An arginine on a target helix, next to a patch of phenylalanines, is the landmark of this site. The target is a domain from Bacteroidota annotated as a predicted 3'-5' exonuclease, PolB-like, and the binder is a 68-residue minibinder. All structures and binding effects here come from computation, not from experiment.

Target sequence: MLNNVALDQLLLLDIETTPLTASFDHLPDELQALWLEKNAKTAPESENAFENFNERAGLLAEFGRIVCISAGFFFTENGHYQLRIKSFYGNDEKELLSGFLELTHKFFTRHPRFQFAGHNIREFDIPYICRRALINGLSLPVSLQLNNFKPWEQPLLDTMQLWRFGEFRNYTSLKLLAAVMGIPTPKDDIDGSMVGKVYWETGDVKRIADYCQKDVLTVAQLLLKFKGLPLIEKDGISIVA

Starting binder: DEKKEELYKKILQNMMLLLFEDDDSDLSEDEEIERELLIAKKVVIKDTGDSENVEEVYQRMLRYYRNR

The binder's first helix lays L12, M16, L17, L19 and F20 against the target's strands and a neighbouring helix, while Q13 hydrogen-bonds to target T76. Binder E21, E32 and E36 form salt bridges with target R84, K106 and R110, the landmark arginine, respectively. Each mutant is built on the incumbent, the best design so far, and compared with it.

Problem: What follows from F20N in the binder's first helix and E21Y in the adjoining loop?

Solution: The mutant is far less likely to bind, by the model, and cannot be placed reliably. F20 sits among target L11, A71, G72, F73, L103 and F107, a nonpolar pocket that probably suits small, polar asparagine poorly. Tyrosine also lacks the charge E21 offers target R84, so either swap may contribute.

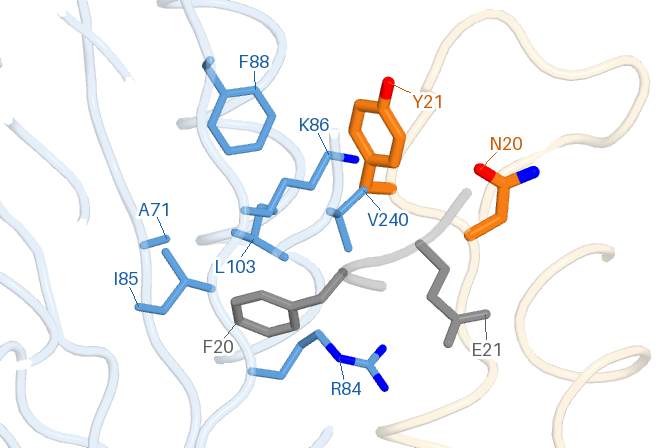
F20N and E21Y laid onto the earlier pose near target A71, R84, K86 and L103, with old side chains gray, new ones orange and target residues blue. These views use one predicted model apiece and draw its polar contacts as dashes; some don't hold up in repeat predictions, and the text doesn't count them.

Problem: How do Q13L and L19Y, both in the first helix, fare?

Solution: Predicted affinity decreases, and no dependable pose emerges. Leucine cannot reproduce the side-chain hydrogen bonding of Q13 with target T76, and tyrosine may be too bulky where L19 meets target L103 and K106. The two effects cannot be separated.

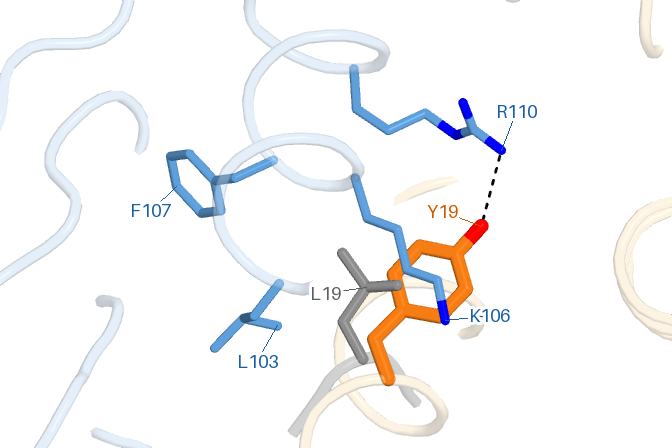
L19Y beside target L103, K106, F107 and R110.

Problem: What does L17M do in the same helix?

Solution: The modelled interaction is about as strong as before, and the incumbent stays. Methionine rests on target F73, F75 and R84 just as leucine does, suggesting that this surface accepts either greasy side chain.

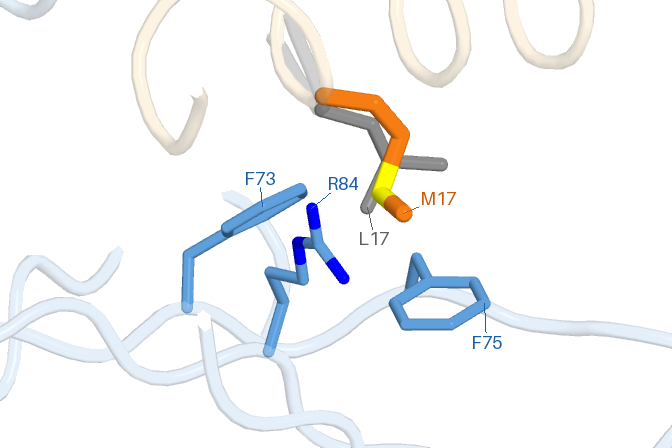
L17M with target F73, F75 and R84.

Problem: And M16F together with L17D?

Solution: The pair is predicted to diminish binding greatly, leaving the binder's position uncertain. Aspartate brings a charge to where leucine covers target F73 and F75. A rigid ring may also fit badly where flexible M16 lies among target F73, F107, R110 and H111, though neither swap is tested alone.

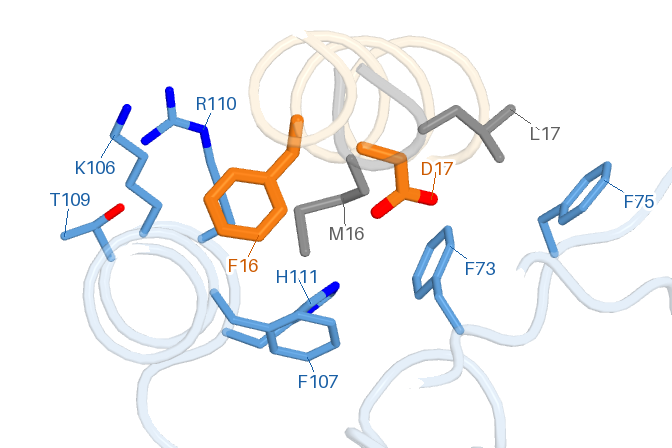
M16F and L17D laid onto the earlier pose near target F73, F75, F107, R110 and H111.

Problem: What happens when E36D shortens an acid in the second helix?

Solution: The modelled interaction gets stronger, and this mutant becomes the incumbent. Aspartate keeps the salt bridge to target R110, which binder E32 now also reaches. Binder Y65 gains contact with target H111 as M16 loses it. The shorter acid may hold the arginine in a more favorable position, despite bringing it near the like charge of binder R35.

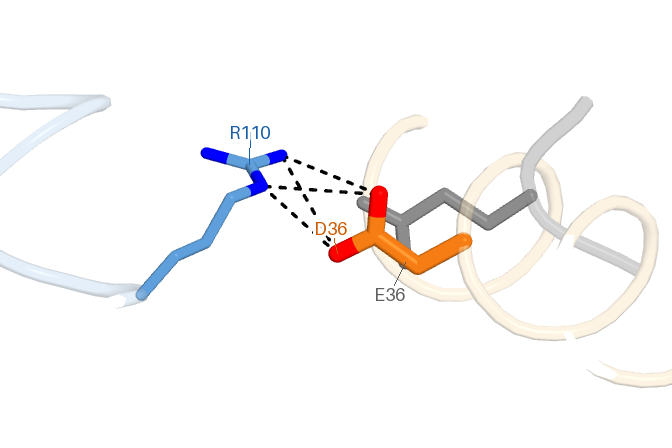
E36D next to target R110.

Problem: With D36 in place, what comes of E32V in the second helix and N67S in the third?

Solution: Predicted affinity holds steady, so neither is kept. Valine gives up the salt bridges to target K106 and R110, while S67 gains a backbone hydrogen bond to target R113. Either the E32 bridges matter little or gains elsewhere offset their loss.

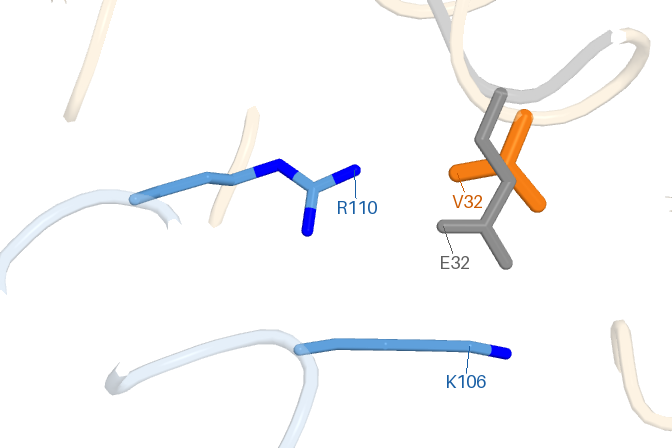
E32V near target K106 and R110.

Problem: How does the loop after the first helix respond to E21Q and D22E?

Solution: The mutant scores level with the incumbent and is set aside. Glutamine loses the salt bridge to target R84 and a backbone hydrogen bond to target K86, and either acid at binder position 22 only grazes the target. The E21 bridge thus looks dispensable, which points toward F20N as the likelier cause of the earlier predicted loss.

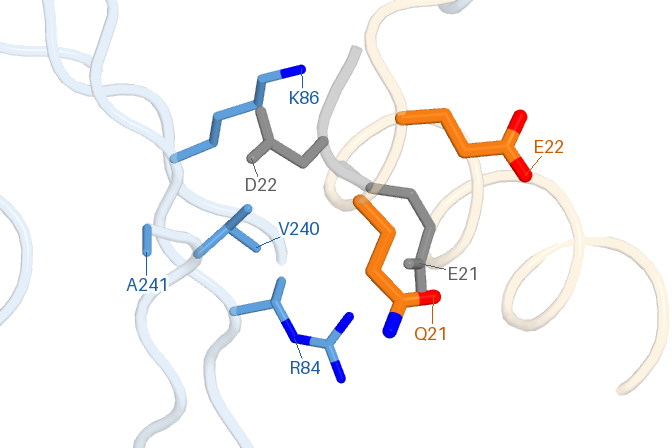
E21Q and D22E near target R84, K86, V240 and A241.

Problem: What about D23S, further along that loop?

Solution: Predicted binding is essentially unchanged, and the swap is dropped. D23 has no lasting contact with the target, and serine merely brushes target K86.

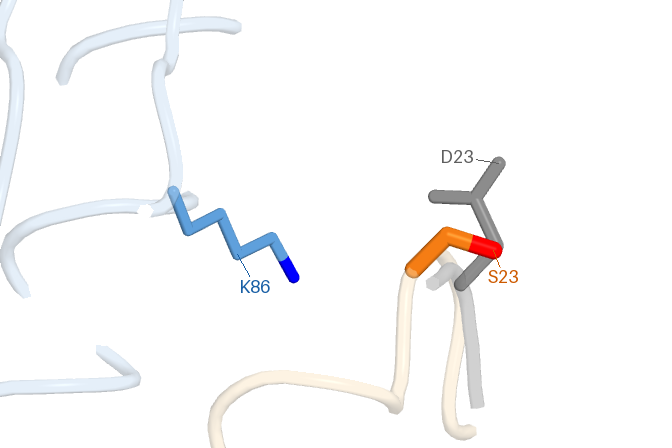
D23S near target K86.

Problem: What is the effect of D36E and L38K in the second helix?

Solution: The modelled interaction gets weaker. Glutamate still pairs with target R110, but binder E32 loses its bridge to that arginine and L19 its contact with it. Position 38 stays clear of the target as leucine or lysine. Since E36D alone improves the prediction, its reversal is the likelier cause, though L38K could affect the binder's own helix.

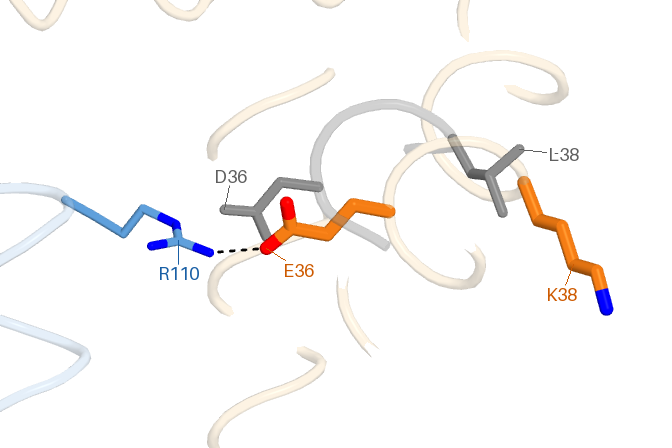
D36E and L38K, with target R110.

Problem: Where does S28D, in the binder's loop, leave things?

Solution: The mutant is about as likely to bind, by the model, and is not kept. Neither serine nor aspartate engages the target steadily, so the added acid has no evident partner.

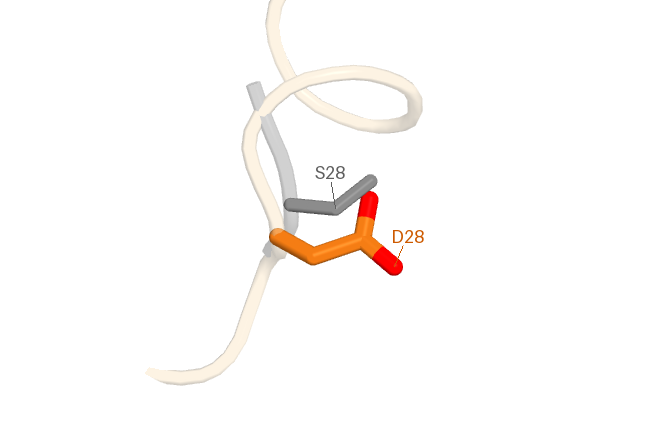
S28D, with no target residue close enough to draw.

Problem: What results from D23T in the loop and V43K in the second helix?

Solution: Together they are predicted to boost binding greatly, and both pass into the new incumbent. Neither position has a steady target contact before or after, so direct contacts do not explain the gain. Elsewhere, binder M15 gains a backbone hydrogen bond to target R110, M16 regains target H111, and E29 hydrogen-bonds to target H105. R110 loses binder L12 and the E32 bridge but escapes the like charge of R35. The swaps may alter how the binder's helices settle, and neither can be credited alone.

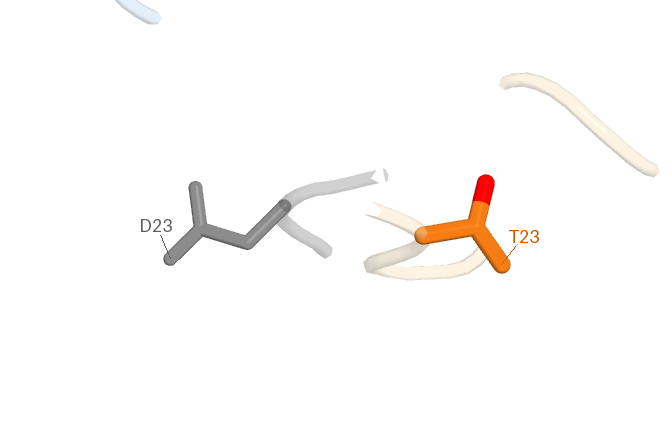
D23T with the old binder laid onto the new pose, and no target residue close enough to draw.

Problem: How do M15W and F20E in the first helix compare with this incumbent?

Solution: The mutant scores far below it in predicted binding. Glutamate touches target R84, K86 and V240 but abandons the pocket of A71, G72, F73, L103 and F107, which a charged group would be expected to avoid. Tryptophan still leans on target R110 but lacks the backbone hydrogen bond of M15, so it may share the blame.

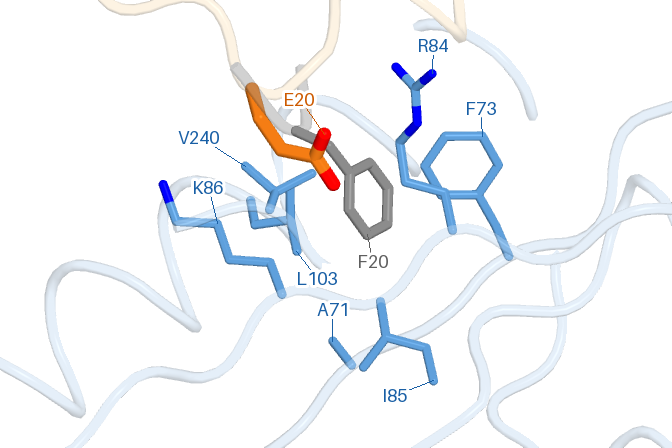
F20E among target A71, F73, R84, K86, L103 and V240.

Problem: What does L12H change, earlier in that helix?

Solution: Predicted affinity stays about the same, and leucine remains. Histidine keeps the contact with target H111 and adds a hydrogen bond to the backbone of target R110, while binder I33 loses touch with that arginine. This spot seems to tolerate a polar ring.

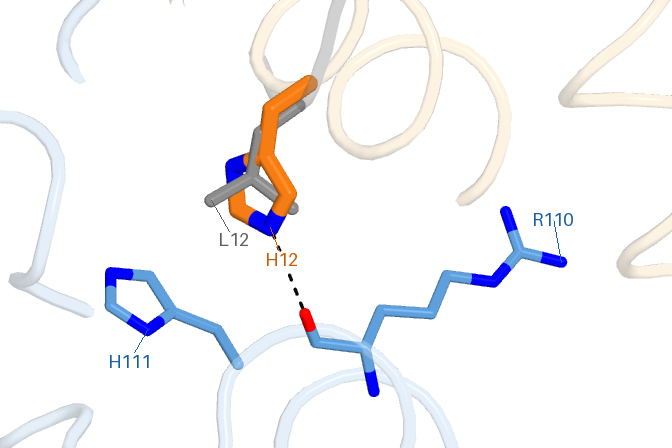
L12H beside target R110 and H111.

Problem: What does M15Q do in the first helix?

Solution: This swap is predicted to diminish binding. Glutamine still lies against target R110, but the backbone hydrogen bond disappears, as it does with tryptophan. Binder I33 and D36 also stop nestling against R110, and E29 against target H105. Methionine's slim, nonpolar chain may help seat the arginine between the binder's helices.

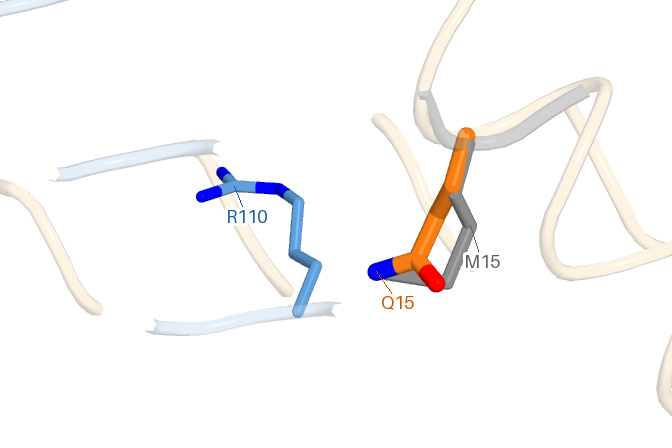
M15Q against target R110.

Problem: What about L19E and F20W, neighbours in the first helix?

Solution: Predicted affinity decreases, so the incumbent stands. Glutamate forms a salt bridge with target R110 but gives up leucine's contacts with target K106 and F107, and the hydrogen bond from M15 is lost. Tryptophan occupies the pocket, reaching target L11 and I85 while missing F107. Lost nonpolar contact or the larger ring could be responsible.

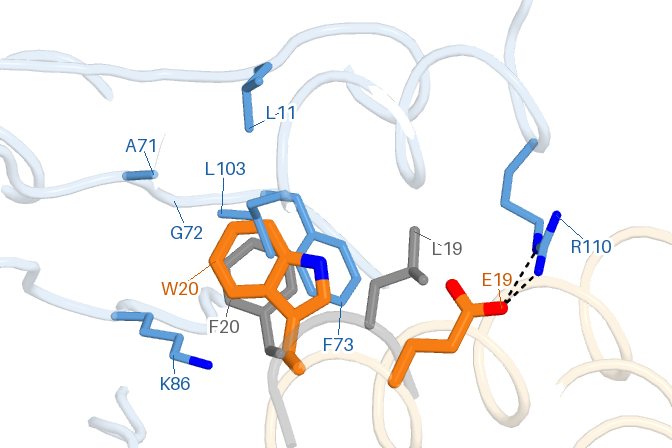
F20W and L19E with target L11, A71, F73, K86, L103 and R110.

The best design overall carries E36D, D23T and V43K. It is far more likely to bind than the start, by the model, and its interface is predicted with confidence.

Final binder: DEKKEELYKKILQNMMLLLFEDTDSDLSEDEEIERDLLIAKKKVIKDTGDSENVEEVYQRMLRYYRNR

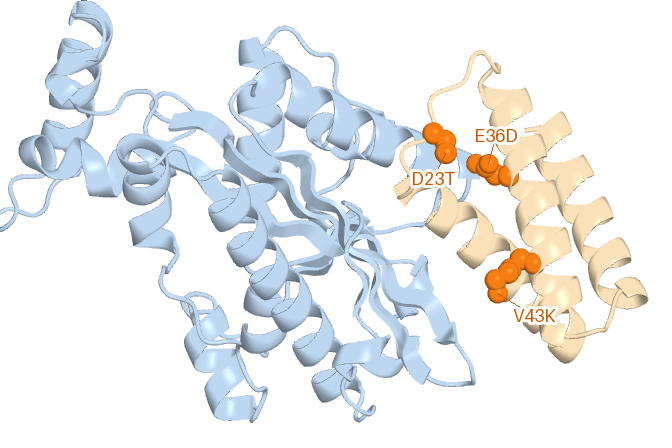
The final complex, with the target pale blue, the binder pale orange and side chains that differ from the start as orange spheres.

The predictions favor a nonpolar first helix covering target F73, F75, L103 and F107. That means phenylalanine at binder position 20, methionine at 16, leucine at 19, and leucine or methionine at 17, with Q13 bonding to target T76. Support for keeping Q13, M16, L19 and F20 comes from their contacts and from paired swaps.

Around target R110, the predictions favor methionine at binder position 15 and aspartate over glutamate at 36, with I33 and Y65 alongside. They also favor T23 and K43 as a pair, away from the interface. Binder positions 12, 21, 22, 28 and 32 appear more forgiving. The models argue against polar or charged side chains on the phenylalanine patch, and against trading nonpolar contact there for an extra salt bridge.